# A nanobody against the N-terminal helix of a Thalassospira phosphoribosylpyrophosphate synthetase

The surface covered by this nanobody lay at the N-terminus of its target, a phosphoribosylpyrophosphate synthetase from Thalassospira, of which the sequence below may be one domain. It consisted mainly of a helix bearing both charged and aliphatic side chains, with a neighbouring patch of strand.

Target sequence: MNLSELQEIATLKGFTHHFSAAGNHVTCDGKEVSYSANDLTIIDSRSVDSGTDPGDDATLYMIEACDGTRGTLIVPSSFYTEHEKAELIDHLRSQQRESKSGNP

Starting nanobody: EVQLVESGGGLVQPGGSLTLSCAASGSGARFKFWAWYRQAPGKKRELVAEIFEGGGTEYMDSVKGRFTISRDNAKNSVYLQMNSLRAEDTAVYYCAALVLDYGGELSQHWGQGTLVTVSS

Folding the sequences together gives this model.
């Protein structure tokens, strides 16, 4: 399943906005509104294996902001070679609600 | 043009079972994703279960172990087996699909809904 298909699925699930990393903060739909990682919660994520090379992988995050905005953030593996973006994503993942961490 | 039609709703007692069906009309499109949603009176629509083209499934926590989503590609259909039904499962149930047509275009489709009432 490719990113375009995952994006459409996320839209069906109510994640209709598009978040983007901009240095140490996140913007929405190209607007002036910005969020810090503390303002955002990962609701779900899906990874894309785009081929045989791990460097081509990406993850689509379904995110809810503190103001109730729901959208997607696409994080290619190349983000982790950029210090500010890697730290932003690590911080964001620390805000994730944790059904996966074994909490019933 | 794809149209989704749900069926199988009705009145059941608590602890009972129902099978919902959703069939797609139209040409043999490729279904990348199916989902069941529900909406109770006065509540927001919520995702109940989903199934991806590769067979992966996910469920909302309150229905895990009670509901099973499945699909039949030959019939362009998705199903929801609902067991151990509870009063809180009362809602209109909708199917949705992401369809890839022969021209490579993605489109989203929704059914009209089928009512499930769980009442003693």

Residues are numbered sequentially along each chain, without an antibody numbering scheme. Every structure and binding verdict here was computed, and none was measured. Each round altered the best design so far, called the reference, and was judged against it.

## Round 1: F52T/Q108F

Binder F52, in CDR2, lay against target M1, I9 and R46, while Q108, in CDR3, hydrogen-bonded to target E8 and touched L12. Once F52T/Q108F was made, the binder was predicted to grip far more loosely than the reference, and the pair was discarded. No reliable pose emerged. Losing either the ring or the hydrogen bonds could have been responsible.

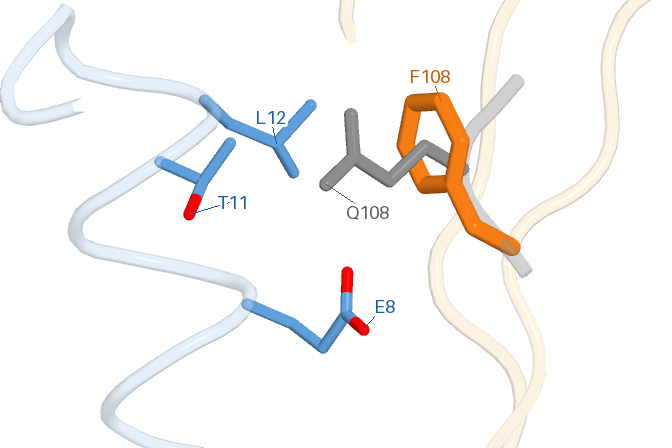
Q108F is shown near target E8, T11 and L12, with the old side chain gray, the new one orange and target residues blue. Each close-up shows one of several predicted models, with close polar atoms joined by dashes; a bond that most other predictions lack is treated as absent in the text.

## Round 2: F33H

Binder F33, in CDR1, rested on target I9 and L12. Next to the reference, the F33H variant was predicted to bind far worse and was set aside. It could not be placed with confidence. A smaller, more polar ring probably made a poor partner for these aliphatic side chains.

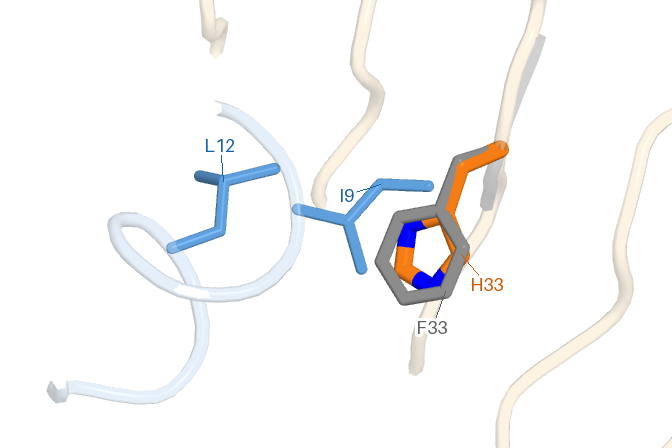
F33H is laid onto the earlier design's pose beside target I9 and L12.

## Round 3: E53L

Binder E53, in CDR2, had no steady contact with the target. The E53L variant was one to drop, with far worse predicted binding. Its pose was uncertain, and the contacts did not explain the loss.

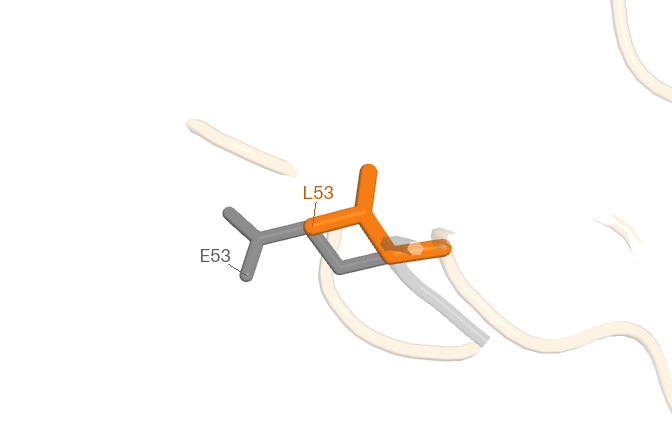
E53L is shown with no target residue close enough to draw.

## Round 4: F52Y

This change added a hydroxyl to binder F52, the ring lying on target M1, I9 and R46. Set against the reference, the F52Y variant was a stronger binder in the prediction and became the new reference. Tyrosine preserved the packing and hydrogen-bonded to R46. The hydroxyl plausibly suited a spot where nonpolar surface met a charged group, although that bond did not persist in later models.

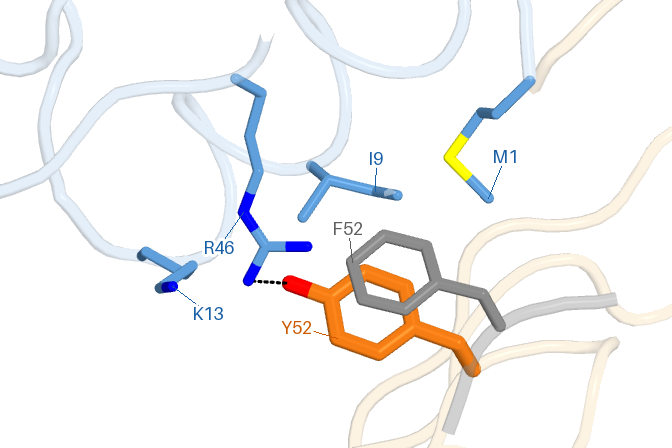
F52Y is shown among target M1, I9, K13 and R46.

## Round 5: E58K/Q108I

Binder E58, in CDR2, formed a salt bridge with target R46, and binder Q108 hydrogen-bonded to target E8 while touching T11 and L12. Computed binding strength for E58K/Q108I seemed higher than for the reference, and both changes were carried forward.

With its charge reversed, position 58 paired with target D44. I108 gave up the hydrogen bond but stayed against T11 and L12. Elsewhere, binder Y37 and A96 settled against target L12, and binder K32 reached target M1. The new ion pair, a closer nonpolar enclosure of L12, or both may have helped.

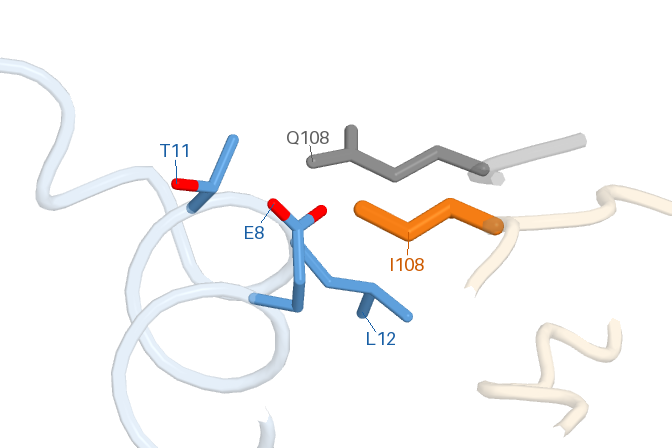
Q108I is shown beside target E8, T11 and L12.

## Round 6: K58F/L100I

Binder K58 held the salt bridge to target D44, whereas L100, in CDR3, only grazed target E5. With K58F/L100I in place, the predicted grip was far looser than that of the reference, which was retained. The model gave no dependable pose. Phenylalanine cannot form an ion pair with D44, a likely cost, but the effect of L100I could not be separated from it.

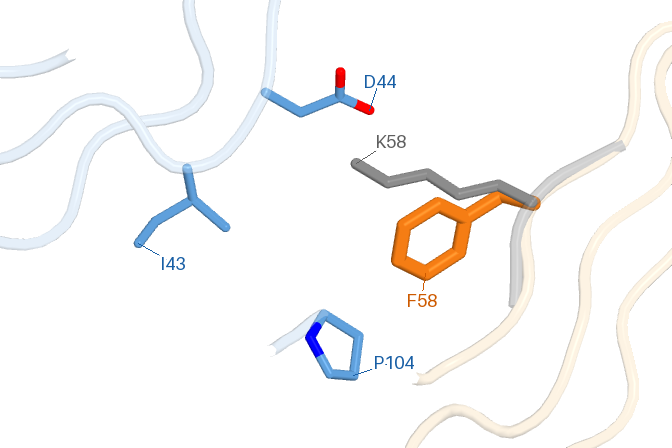
K58F is laid onto the earlier design's pose near target I43, D44 and P104.

## Round 7: G56S/L100K

Binder G56, in CDR2, made no lasting contact, and L100 again lay at the fringe of target E5. Compared with the reference, G56S/L100K was predicted to bind better and took its place.

S56 hydrogen-bonded to target R46 and K100 formed a salt bridge with E5, while binder L47 lost its contact with target K13. Each new side chain offered a polar partner to a charged residue, so either could have supplied the gain.

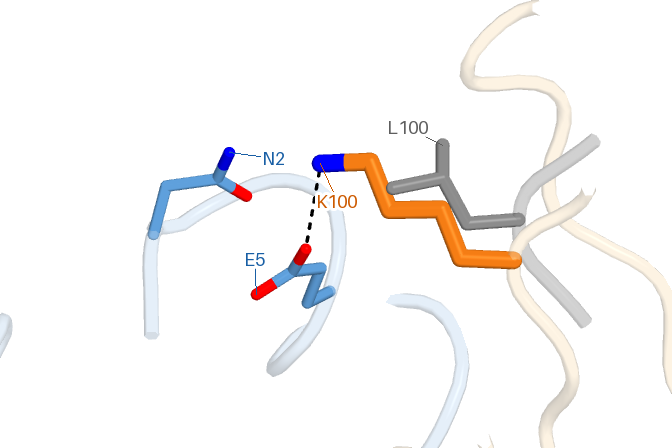
L100K is shown beside target N2 and E5.

## Round 8: F33M/Y52H

Binder F33 now covered target I9, L12 and K13, and binder Y52 covered target M1, I9 and R46. The F33M/Y52H variant was dropped, as it was computed to bind far worse.

M33 reached the same residues as before, but H52 left M1 and only brushed I9 and R46. Among other shifts, the hydrogen bond from binder S56 to R46 disappeared. Thinner packing at position 52 was the most visible suspect, though a flexible methionine may also have been a poor substitute for a rigid ring.

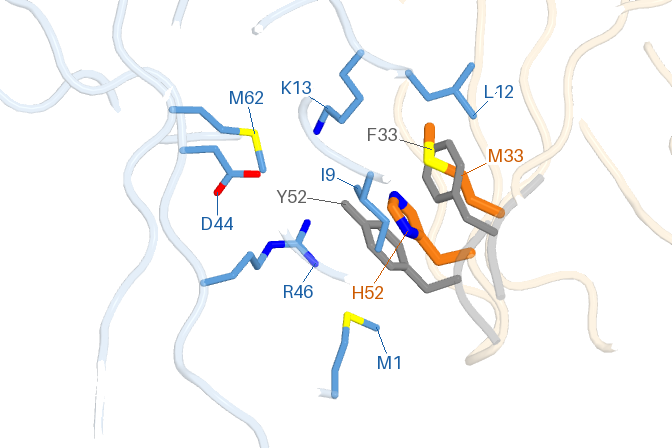
F33M/Y52H is shown among target M1, I9, L12, K13 and R46.

## Round 9: F33T/K100N

These changes replaced binder F33, lying over target I9, L12 and K13, and binder K100, paired with target E5. Set against the reference, F33T/K100N was a far weaker binder by prediction and was not kept. No trustworthy pose was obtained. Threonine offers much less nonpolar surface and asparagine carries no charge, so both contacts may have suffered.

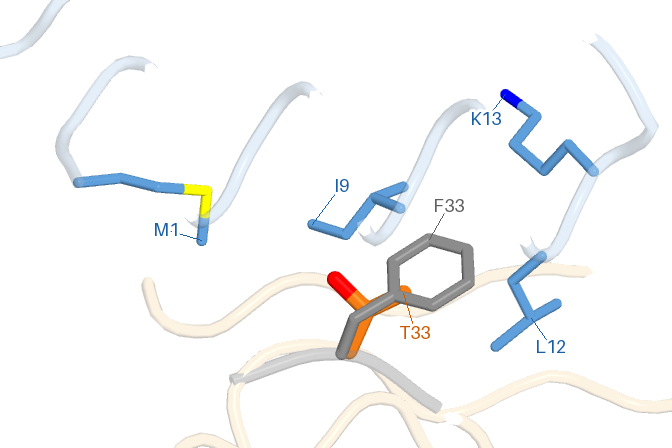
F33T is laid onto the earlier design's pose near target M1, I9, L12 and K13.

## Round 10: Y52F/L106I

Binder Y52 sat on target M1, I9 and R46, and L106, in CDR3, lay along target E5 and E8. Predicted binding strength for Y52F/L106I seemed lower than for the reference, which stood.

Both new side chains kept their partners. Binder K32 and L98 lost packing against target E5, however, as did binder I108 against target T11, while framework residues Y37 and L47 regained contacts. The result agreed with the preference for tyrosine in round 4, although the altered branching at 106 may have contributed.

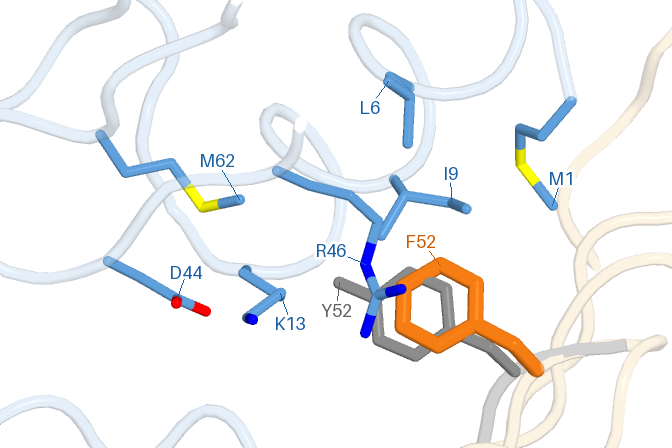
Y52F is shown with target residues including M1, I9 and R46.

## Round 11: L98V

Binder L98, in CDR3, touched target E5, E8 and I9. Once L98V was made, the binder was expected to grip more tightly than the reference, and the change was adopted.

Valine kept E8 and I9 but exchanged E5 for L12, and binder I108 gained contact with target E8. The shorter side chain probably fitted the nonpolar face of the helix more closely and let its neighbours settle.

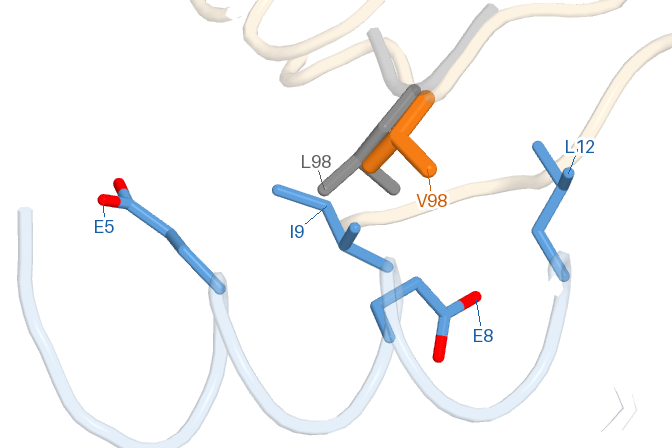
L98V is shown against target E5, E8, I9 and L12.

## Round 12: S107H

Binder S107, in CDR3, made only glancing contact with target E8. Next to the reference, the S107H variant was predicted to bind about equally well, and serine stayed. Histidine likewise just skimmed E8, suggesting that this side chain contributed little to the interface.

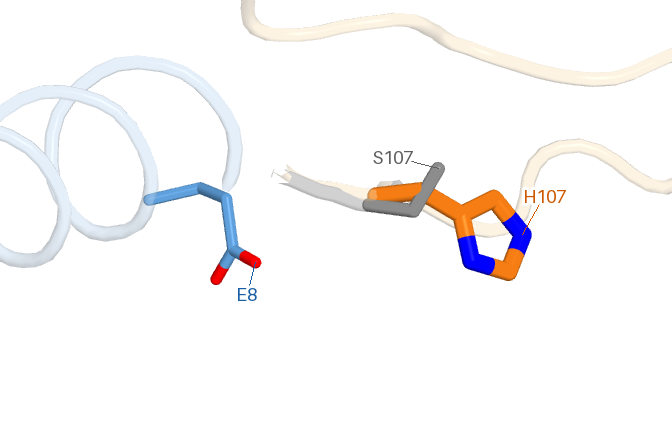
S107H is shown near target E8.

## Round 13: T57Q

Binder T57, in CDR2, had no consistent partner on the target. The T57Q variant brought no real gain or loss in predicted binding, leaving the reference unchanged. Glutamine found no partner either, so the position presumably faced away from the contacts made by its neighbours S56 and K58.

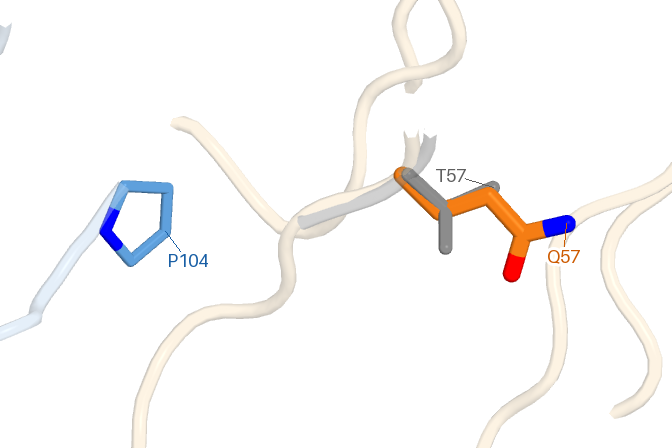
T57Q is shown near target P104.

## Round 14: Y52N

Here a short amide replaced binder Y52, which spanned target M1, I9 and R46. The Y52N variant, set against the reference, was modelled as a far weaker binder and was rejected. Its placement was unreliable. Asparagine can form hydrogen bonds, so polarity alone was apparently insufficient without a broad ring.

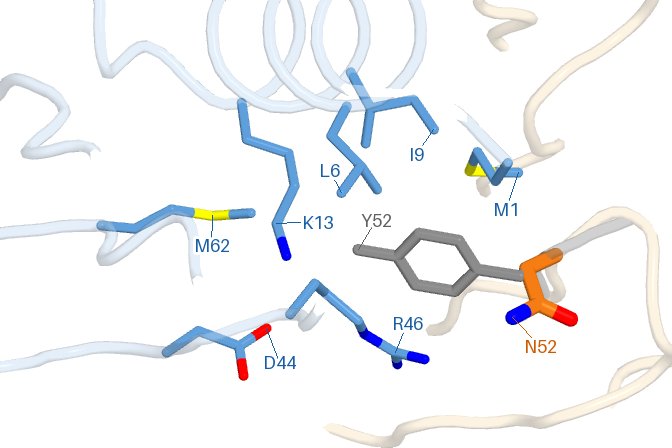
Y52N is laid onto the earlier design's pose among target residues including M1, I9 and R46.

## Round 15: Y52F/I108F

Binder Y52 still contacted target M1, I9 and R46, and binder I108 rested on target E8, T11 and L12. Computed binding strength for Y52F/I108F appeared lower than for the reference, and neither change was kept.

F52 held the same partners. F108 lay on T11 and L12 and made a backbone hydrogen bond to E8, but binder F33 lost touch with target L12. The bulkier residue at 108 may have disturbed the fit around L12, though the missing tyrosine hydroxyl could also have accounted for the decline.

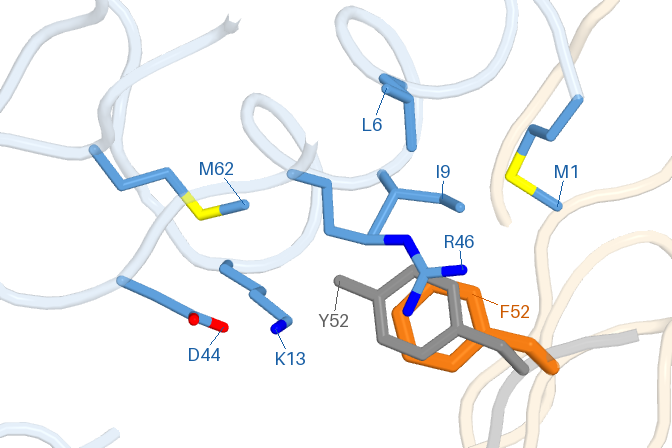
Y52F is shown amid target M1, L6, I9, K13, D44, R46 and M62.

## Round 16: K32Y/L106R

Binder K32, in CDR1, lay against target E5 and formed a salt bridge with it, while binder L106 touched target S4, E5 and E8. After K32Y/L106R, the predicted grip was far looser than that of the reference, and the pair was abandoned.

Y32 still touched E5, but the salt bridge was gone. R106 kept the leucine's partners without forming an ion pair with either glutamate. An uncompensated loss of charge pairing was a plausible cause, as was a poorer fit at 106.

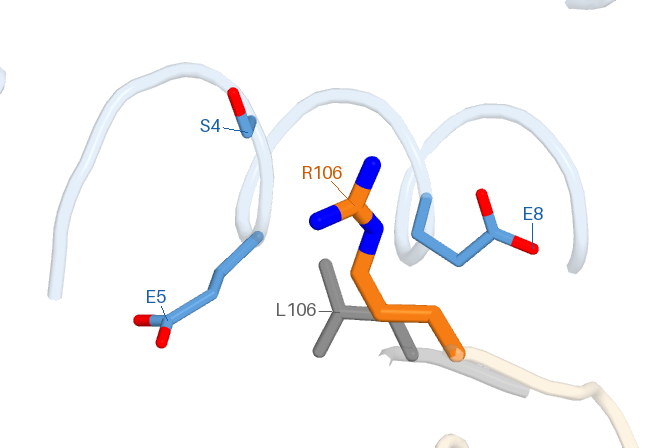
L106R is shown beside target S4, E5 and E8.

## Round 17: L106Y

Binder L106, on target S4, E5 and E8, was next changed alone. Relative to the reference, the L106Y variant was predicted to bind far worse, so leucine remained. Tyrosine stayed against E5 and E8 and added a hydrogen bond to E5, but lost S4. The long, rigid ring probably fitted the start of the helix less well, and the new bond did not make up for it.

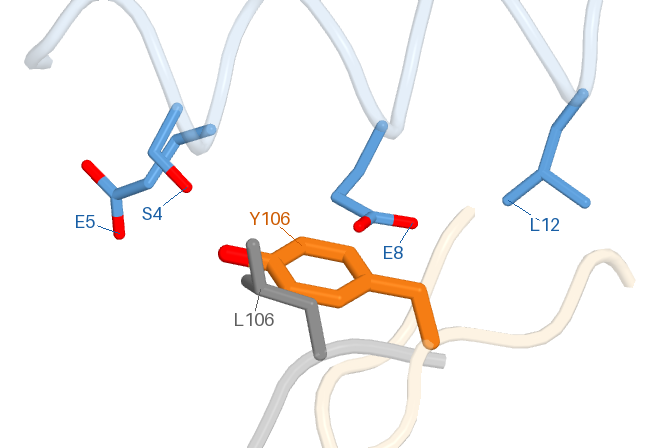
L106Y is shown beside target S4, E5, E8 and L12.

## Round 18: F33Q

This change put a flexible amide in place of binder F33, over target I9, L12 and K13. The F33Q variant was dropped for far worse predicted binding. It yielded no convincing pose. As with the other replacements here, the simplest inference was that this stretch of helix favored a large nonpolar ring.

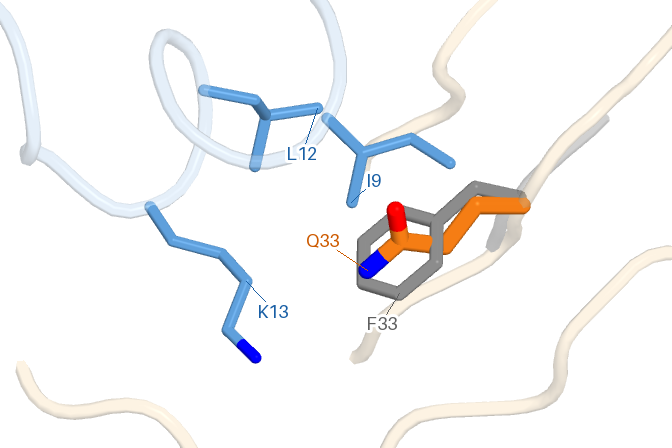
F33Q is laid onto the earlier design's pose beside target I9, L12 and K13.

## The final design: F52Y/G56S/E58K/L98V/L100K/Q108I

The best design of the series was the reference established in round 11. It was predicted to bind far better than the starting nanobody, and its interface was modelled with confidence.

Final nanobody: EVQLVESGGGLVQPGGSLTLSCAASGSGARFKFWAWYRQAPGKKRELVAEIYEGGSTKYMDSVKGRFTISRDNAKNSVYLQMNSLRAEDTAVYYCAAVVKDYGGELSIHWGQGTLVTVSS

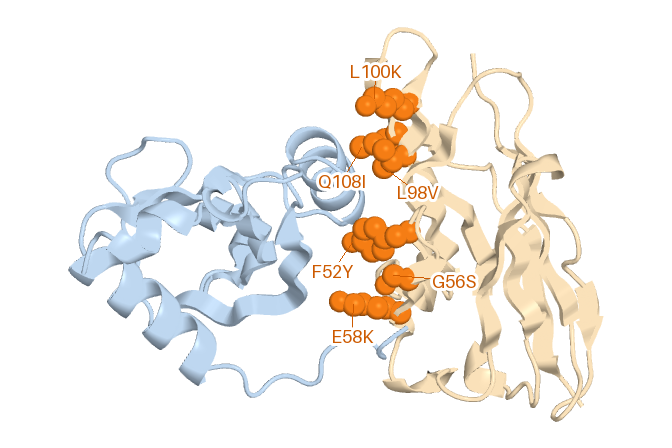
The whole final complex is shown with the target pale blue, the binder pale orange and the side chains that differ from the start as orange spheres.

## What this target wanted from a binder

The predictions favored a nonpolar cradle for target I9 and L12, built from binder F33, Y52, V98 and I108 with support from Y37, A96 and W110. Position 33 did best with phenylalanine. At 52, tyrosine outranked phenylalanine, and every variant with a smaller residue fared far worse. CDR3 was best served by compact aliphatic side chains: valine at 98, leucine at 106 and isoleucine at 108, the last introduced only alongside another change.

Around this core, the favored designs matched the target's charges. Binder K32 and K100 met target E5, binder E50 met target K13, binder K58 met target D44, and binder S56 hydrogen-bonded to target R46, although none of these pairings was tested in isolation. Positions 57 and 107 each tolerated the one substitution tried.

The predictions argued against shrinking the rings at 33 and 52, placing tyrosine at 106, and replacing E53 with leucine despite its lack of steady contacts. On the weaker evidence of paired changes, they also discouraged phenylalanine at 108, arginine at 106, and removal of the lysines facing target E5 and D44.